# Minibinder design against a nuclear transport factor 2 family protein

A histidine on a surface loop stands out among the largely nonpolar residues around it at this site on a nuclear transport factor 2 family protein from Phenylobacterium sp. All structures and binding outcomes here are computed predictions, with no experiments behind them.

Target sequence: MGIQENKALVERFCSFYGTSDFAAFRDMLADDLTWWINGKPHLFAGAGTMTKAQYIDMLRTNGGALEGGMTMTVVGMVAEGDRVAAELKSHAVTKAGKVYSNDYHILFELRDGKIVKVREYLDPMHGLEVFFG

Starting binder, 92 residues: SPERAIFDEVGGYNREAQRLYMKALAGDPRDYREEKRSLHRRALGAQRRVKRMIRESPSDDPEIQWLLAESHKVINMAVRYTRKIKEEIDAA

The predicted pose of the binder on its target:
Amino acid sequence: MGIQENKALVERFCSFYGTSDFAAFRDMLADDLTWWINGKPHLFAGAGTMTKAQYIDMLRTNGGALEGGMTMTVVGMVAEGDRVAAELKSHAVTKAGKVYSNDYHILFELRDGKIVKVREYLDPMHGLEVFFG
Amino acid sequence: SPERAIFDEVGGYNREAQRLYMKALAGDPRDYREEKRSLHRRALGAQRRVKRMIRESPSDDPEIQWLLAESHKVINMAVRYTRKIKEEIDAA
């Protein structure tokens, strides 16, 4: 609806990111979600476009490789119309003891109070070295 | 083109290998023994084909050269990940 409501929705979504509450997380995503992550898919399996089911499956799998979950910190947001652009930072420790600390710029598109399209920009080199190195 | 086709194929194997490796780290790696064995065999077959294509088809076209070189790099990565999955299985 308004830009402040859209920002609040995105901030609430990000608060579930580091939890195991996948039911609440899933309920905020539209059934026809597309979630794109930057990078070259032939080099980085995290890159490319995912459906809602594929994105949730990736989060479950990646979360299983972590010790104690992942913290996502909202640094800031701007909004216009049905879009929110958020700057975020992550922190996690893998079960192997490696620190995952990425930087993000994520564009969210909203429809009817749900997230319907996402373009996620992060450092794929860091993701590769921590999770696949 | 056959170069584009092999590039797409090996990219798929690398994505599959990275995904399987993450599953092995996140759960019980022994659950993935058969998947790893199948992937490793397919990746080795593709690796041999890429090496043969480089040897037998020395095109001057920069796009073809890039596709073959990138395919070689990518399939080597995929093979390496299947070996890392084996290491996790053996350590479990």
């Amino acid at each position: 609806m308004g830009i402040q409501e859209n920002k609040a929705l995105v901030e609430r979504f990000c608060s579930f990111y580091g939890t195991s509450d996948f039911a609440a997380f899933r309920d905020m995503l539209a059934d026809d979600l597309t979630w794109w992550i930057n990078g070259k898919p032939h080099l980085f399996a995290g890159a490319g476009t995912m459906t809602k089911a594929q994105y949730i499956d990736m989060l479950r799998t990646n979360g299983g490789a972590l010790e104690g979950g992942m913290t996502m910190t909202v640094v800031g947001m701007v909004a216009e119309g049905d879009r929110v652009a958020a700057e975020l930072k992550s922190h996690a420790v893998t079960k192997a003891g490696k620190v995952y600390s990425n930087d993000y710029h994520i564009l969210f598109e909203l429809r009817d109070g749900k997230i319907v399209k996402v373009r996620e920009y992060l450092d794929p080199m860091h993701g590769l070295e921590v999770f696949f190195g | 083109s056959p170069e584009r086709a092999i590039f797409d194929e090996v990219g798929g194997y690398n994505r599959e290998a990275q995904r399987l490796y993450m599953k092995a780290l996140a759960g019980d790696p022994r659950d993935y023994r058969e998947e790893k064995r199948s992937l490793h065999r397919r990746a080795l077959g593709a690796q041999r084909r890429v090496k043969r294509m480089i040897r037998e088809s020395p095109s001057d076209d920069p796009e073809i050269q890039w596709l073959l070189a990138e395919s070689h790099k990518v399939i080597n990565m995929a093979v390496r990940y299947t070996r890392k999955i084996k290491e996790e299985i053996d350590a479990a």

The binder meets the target with helices 1 and 3. At one end, its F7, E70 and V74 surround target H42, while its N14 and Q18 hydrogen-bond to the backbone of the same loop. At the other, its Y21, M22 and Y81 gather around target F132. Below, residues belong to the binder unless marked as the target's.

Mutant 1. The takeaway for G11N+R15V is that predicted binding deteriorates sharply. In the starting design, G11 grazes target H42 and R15 lies against target P41 and A45. The mutant has no reliable bound position. Asparagine may crowd the loop, or valine may be too short to cover it, but the two effects cannot be separated.

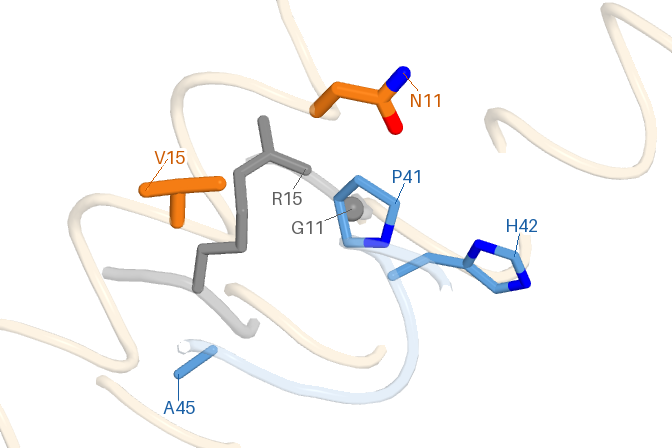
G11N+R15V beside target P41, H42 and A45, with old side chains gray, new ones orange and target residues blue. Only one of the repeated predictions is pictured each time, with dashes for its possible hydrogen bonds; some don't hold up in repeat predictions, and the text doesn't count them.

Mutant 2. Were the binder to take on Y21V+V74S, the predicted result would be a large improvement in binding. V21 keeps the contact with target F132, while S74 stays against target H42 and adds a hydrogen bond to its backbone. A small hydroxyl plausibly suits this loop edge, though neither edit is tested alone. R15 gains a bond to the backbone of target P41, and L25 and K73 reach target A65 and L43, respectively. Y81 and K84 lose their bonds to the backbone of target F132 and G133. Both edits carry forward as the current lead.

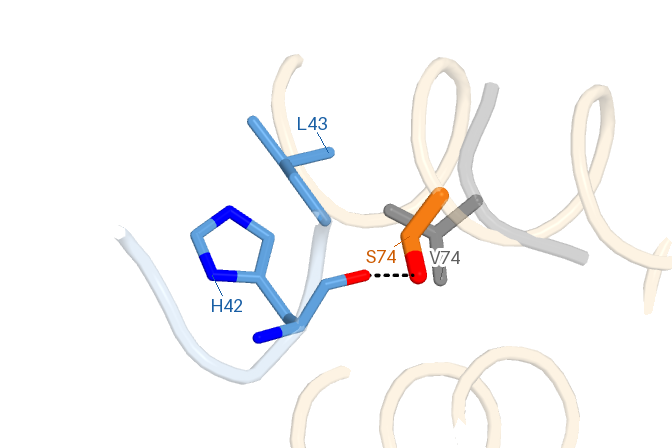
V74S beside target H42 and L43.

Mutant 3. M22N+L25P, compared with the current lead, is predicted to reduce affinity greatly. In the lead, M22 nestles among target T61, N62, F131 and F132, and L25 touches target A65, K95 and A96. No dependable complex emerges, perhaps because asparagine gives up nonpolar surface and proline distorts helix 1.

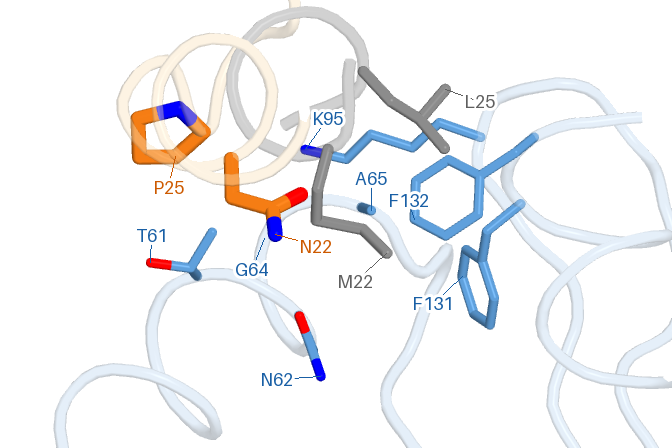
M22N+L25P overlaid on the lead's pose, near target T61, N62, A65, F131 and F132.

Mutant 4. Incorporating L25F+E70L is expected to reduce affinity sharply. F25 trades target A65, K95 and A96 for target F131. L70 cannot make glutamate's hydrogen bond to target H42 and only brushes it, and R15 loses its bond to target P41. The new aromatic contact apparently does not offset these losses.

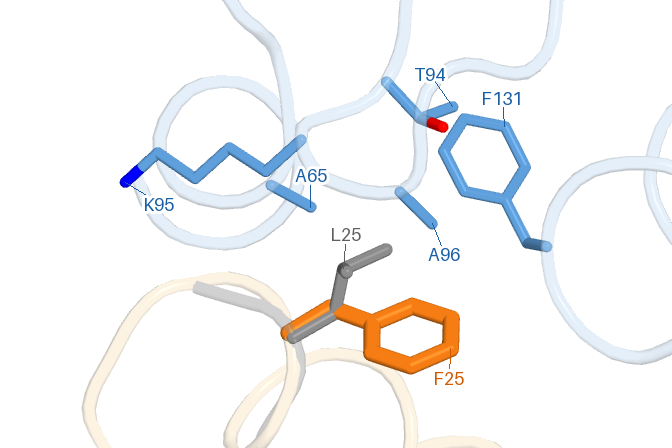
L25F among target A65, T94, K95, A96 and F131.

Mutant 5. For R15V+S74N, the takeaway is a steep decline in modelled binding. V15 touches target H42 and A45 but lacks arginine's bond to the backbone of target P41. N74, although polar, fails to reproduce serine's bond to target H42. E70 also loses its bond to that histidine, and K73 and M77 leave target L43, suggesting that helix 3 sits less snugly.

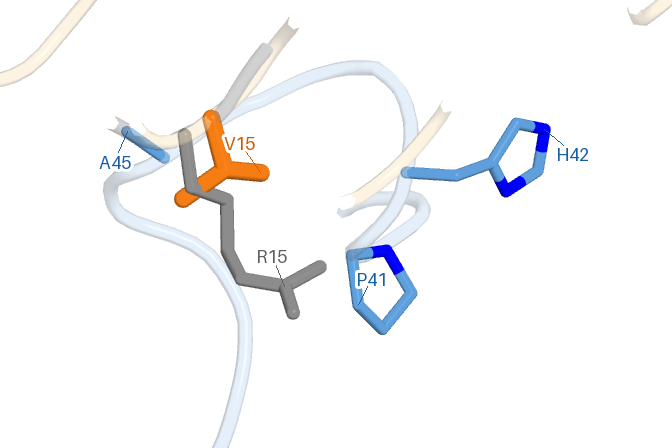
R15V beside target P41, H42 and A45.

Mutant 6. Were the binder to adopt K23E+A26M, a large loss of binding would be expected. In the lead, K23 skims target T61 and A26 sits against target G64. The mutant cannot be placed with confidence. Methionine may crowd this close approach, although the charge reversal could also matter.

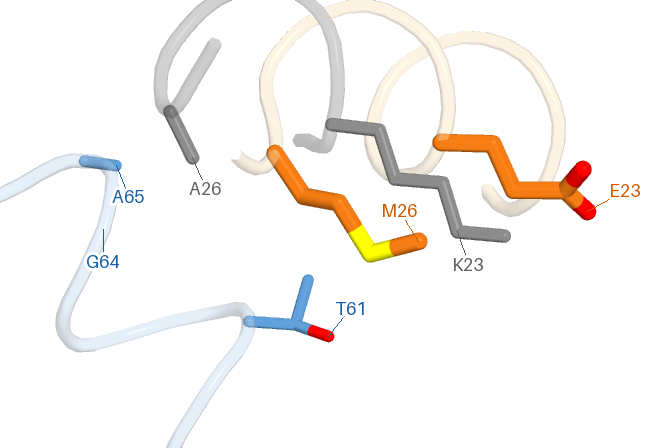
K23E+A26M near target T61, G64 and A65.

Mutant 7. R15H+R19K+M77F, set against the current lead, is predicted to lower affinity substantially. H15 keeps target A45 but no longer reaches target P41, and K19 loses an already faint contact with target A45. Where M77 rests on target L43 and L128, F77 finds no stable partner, possibly because a rigid ring cannot follow methionine's flexible path.

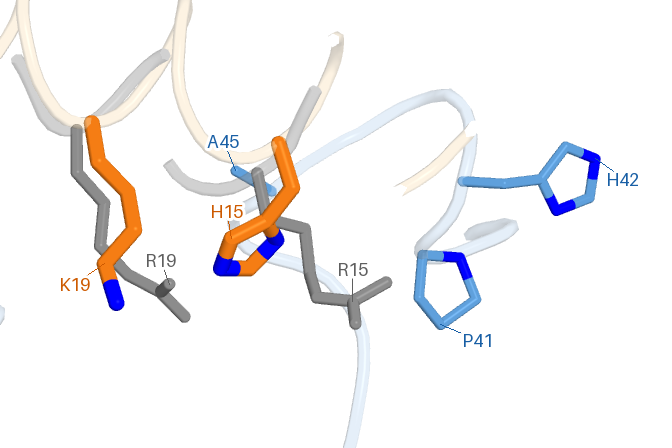
R15H+R19K beside target P41, H42 and A45.

Mutant 8. Incorporating R15K+Q18E+A26S reduces predicted affinity. K15 lets go of target P41. Q18 bonds to the backbone of target L43 and A45, whereas E18 keeps only the bond to A45, probably because a carboxylate accepts hydrogen bonds but cannot donate them. S26 gains a bond to the backbone of target T61, but N14 loses its bond to target H42.

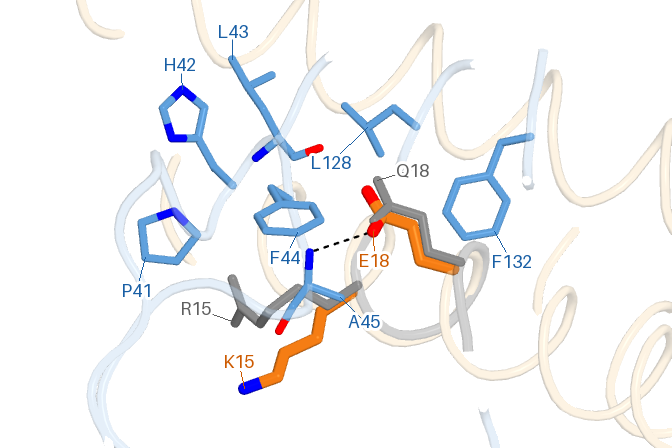
R15K+Q18E beside target P41, L43, F44, A45 and F132.

Mutant 9. The takeaway for M22L+L25E+E70K is much weaker predicted binding. The edits reshape the side chain against target F131 and F132, put a charge by target A65 and A96, and replace the acidic partner of target H42 with a base. Any of these could explain why no reliable bound arrangement appears.

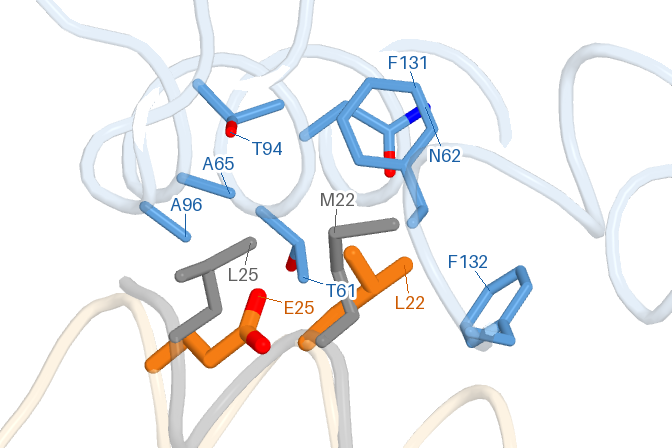
M22L+L25E among target T61, N62, A65, A96, F131 and F132.

Mutant 10. Were the binder to take on R19M+A26R+R80E, computed binding would fall steeply. R26 stays against target G64 and adds a hydrogen bond to target T61. M19 and E80 give up marginal contacts with target A45 and F132, and K73 leaves target L43. These modest changes do not readily explain so large a drop.

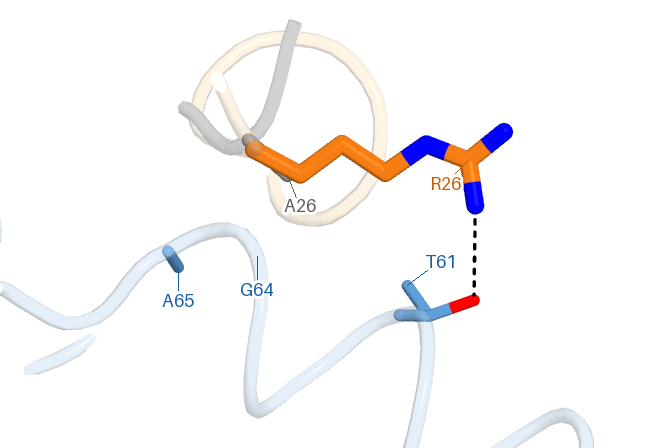
A26R beside target T61, G64 and A65.

Mutant 11. Q18E+S74N, compared with the current lead, is predicted to weaken affinity severely. Both original side chains bond to the target loop's backbone, Q18 at L43 and A45, and S74 at H42. The mutant has no trustworthy placement, consistent with disturbing the hold of both helices at once.

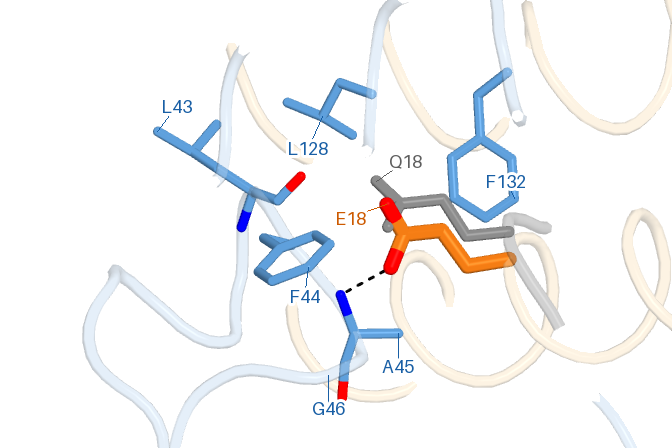
Q18E beside target L43, F44, A45 and F132.

Mutant 12. Incorporating F7Y+R15K+V21L is expected to boost affinity. Y7 keeps a ring against target H42 and adds a hydrogen bond to it. K15 retains target A45 while releasing target P41, so the bond to that proline is dispensable here. L21 stays on target F132, now joined by L25 and K84, although L25 leaves target A65 and M77 leaves target L128. The added hydroxyl and fuller cover of the target phenylalanine may both help. All three edits join the current lead.

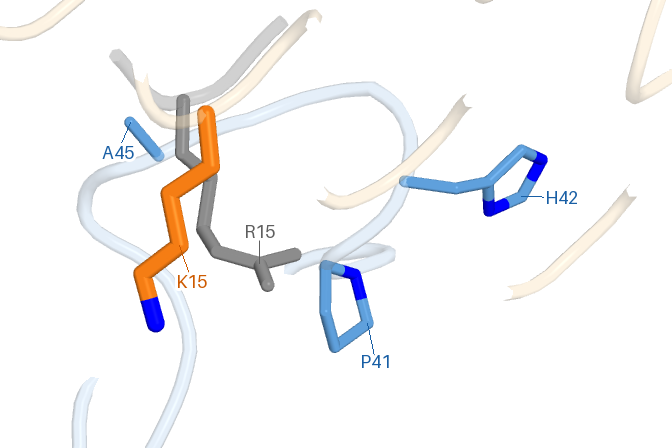
R15K beside target P41, H42 and A45.

Mutant 13. For R19D+L25F+K84E, the takeaway is that predicted binding deteriorates. D19, like arginine, only grazes target A45. F25 spreads over target A65, T94, A96 and F131, and K15 gains a bond to the backbone of target A45. However, positions 25 and 84 both leave target F132, which may matter more than the added contacts.

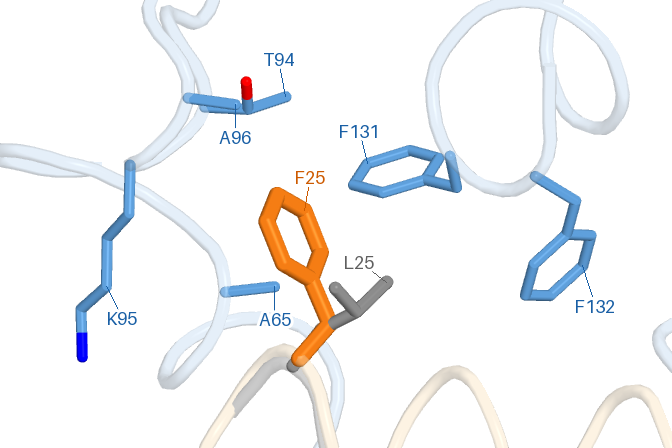
L25F among target A65, T94, A96, F131 and F132.

Mutant 14. Were the binder to adopt M22H+Y81L, the modelled result would be a major loss of binding. In the lead, M22 touches target N62, F131 and F132, and Y81 also leans on target F132. No convincing complex forms. A polar histidine and a shorter leucine may cover this aromatic patch poorly.

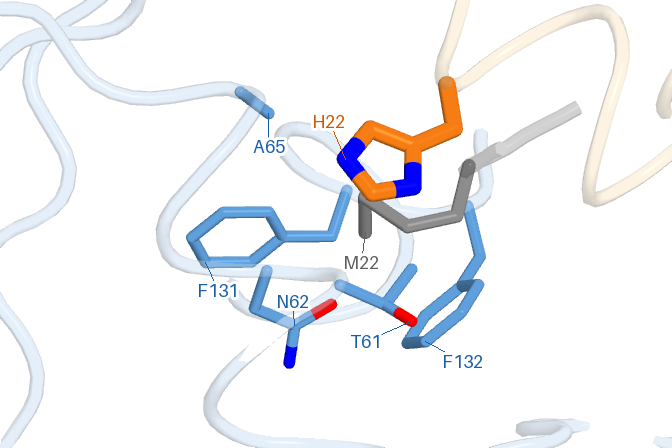
M22H among target T61, N62, A65, F131 and F132.

Mutant 15. Y7R+E70Q+S74N, relative to the current lead, is predicted to cut affinity sharply. Each replaced residue hydrogen-bonds to target H42, Y7 and E70 at its side chain and S74 at its backbone. The mutant's bound position is uncertain. Since the replacements are all polar, shape and charge probably matter as well as the capacity to hydrogen-bond.

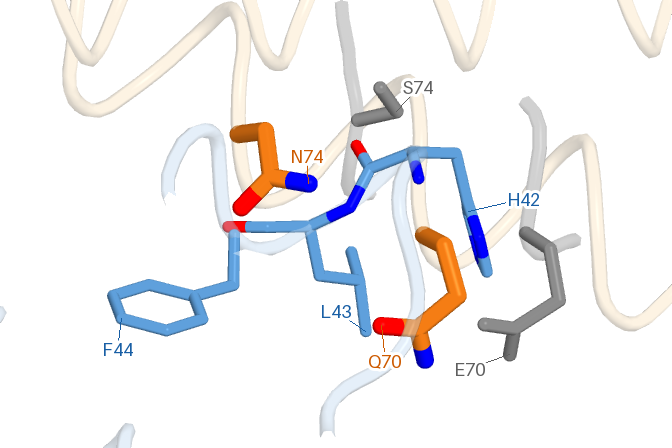
E70Q+S74N overlaid on the lead's pose, beside target H42, L43 and F44.

Mutant 16. Incorporating Y7H+Q18I greatly reduces computed affinity. Histidine has less reach than the tyrosine that bonds to target H42, and isoleucine's side chain cannot make glutamine's bonds to target L43 and A45. With no reliable model of the complex, both explanations remain inferences.

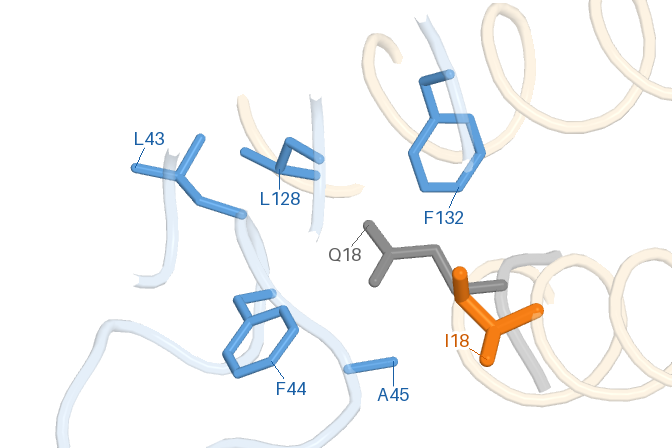
Q18I beside target L43, F44, A45, L128 and F132.

Mutant 17. The takeaway for Y7F+K15R+Y32D is far poorer predicted binding. F7 still touches target H42, but neither it nor E70 now bonds to it. R15 regains contact with target P41, while M22 leaves target N62 and L25 leaves target F132. Position 32, on helix 2, has no lasting target contact before or after, but could act through the fold, so the two reversions cannot be assigned the whole loss.

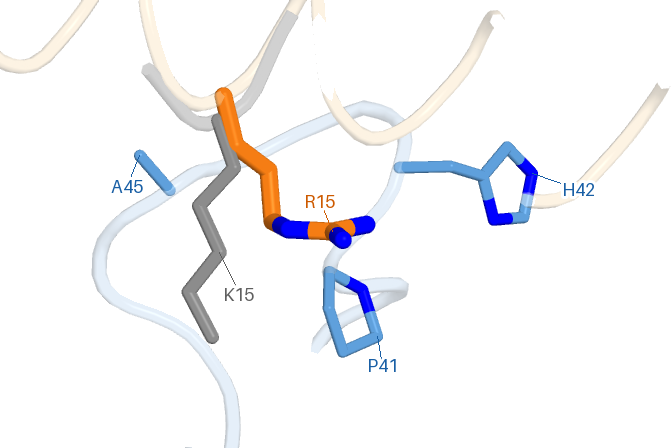
K15R beside target P41, H42 and A45.

Mutant 18. Were the binder to take on R19V+K23S+S74H, binding would be expected to drop sharply. In the lead, R19 and K23 only brush target A45 and T61, whereas S74 bonds to the backbone of target H42. The mutant finds no well-defined position. Histidine may be too bulky at 74, though the other edits could contribute.

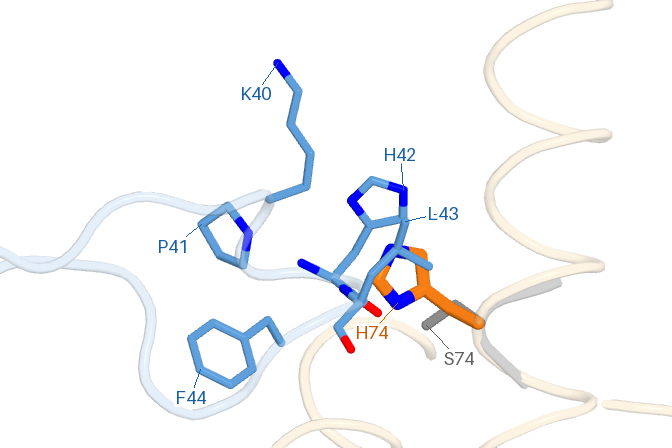
S74H overlaid on the lead's pose, beside target P41, H42, L43 and F44.

The best design overall is mutant 12, which differs from the start by F7Y+R15K+Y21L+V74S. It is predicted to bind far better than the starting binder, through a confidently modelled interface.

Final binder: SPERAIYDEVGGYNKEAQRLLMKALAGDPRDYREEKRSLHRRALGAQRRVKRMIRESPSDDPEIQWLLAESHKSINMAVRYTRKIKEEIDAA

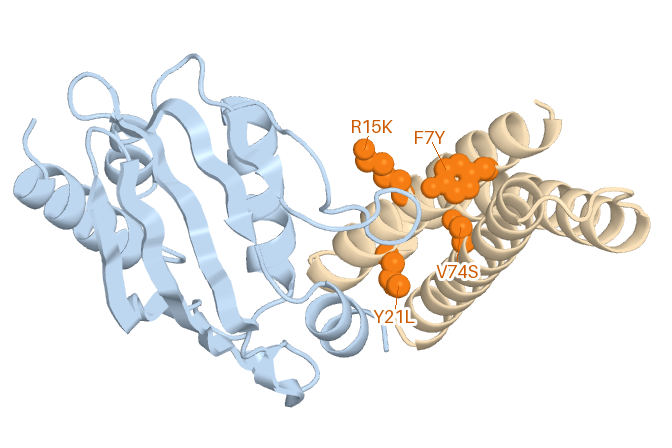
The final complex, with the target pale blue, the binder pale orange and side chains that differ from the start as orange spheres.

The predictions favor a binder that holds the target's H42 loop with well-placed hydrogen bonds and covers target F132 with nonpolar surface. Every mutant combines edits, so preferences at single positions are inferred. At the loop, the favored set is an aromatic hydroxyl at 7, amides at 14 and 18, an acid at 70 and a small hydroxyl at 74. Long, flexible side chains support them, with K15 on target A45, and K73 and M77 on target L43. Around target F132, the models favor L21, M22, L25, Y81 and K84, with a small A26 nearby against target G64.

The changes to avoid, all seen only in mutants predicted to bind worse, are replacing Q18, M22 or E70, putting asparagine or histidine at 74, enlarging A26, and placing proline, glutamate or phenylalanine at 25. New contacts at the rim of the site do not appear to repay a looser hold on target H42 or F132.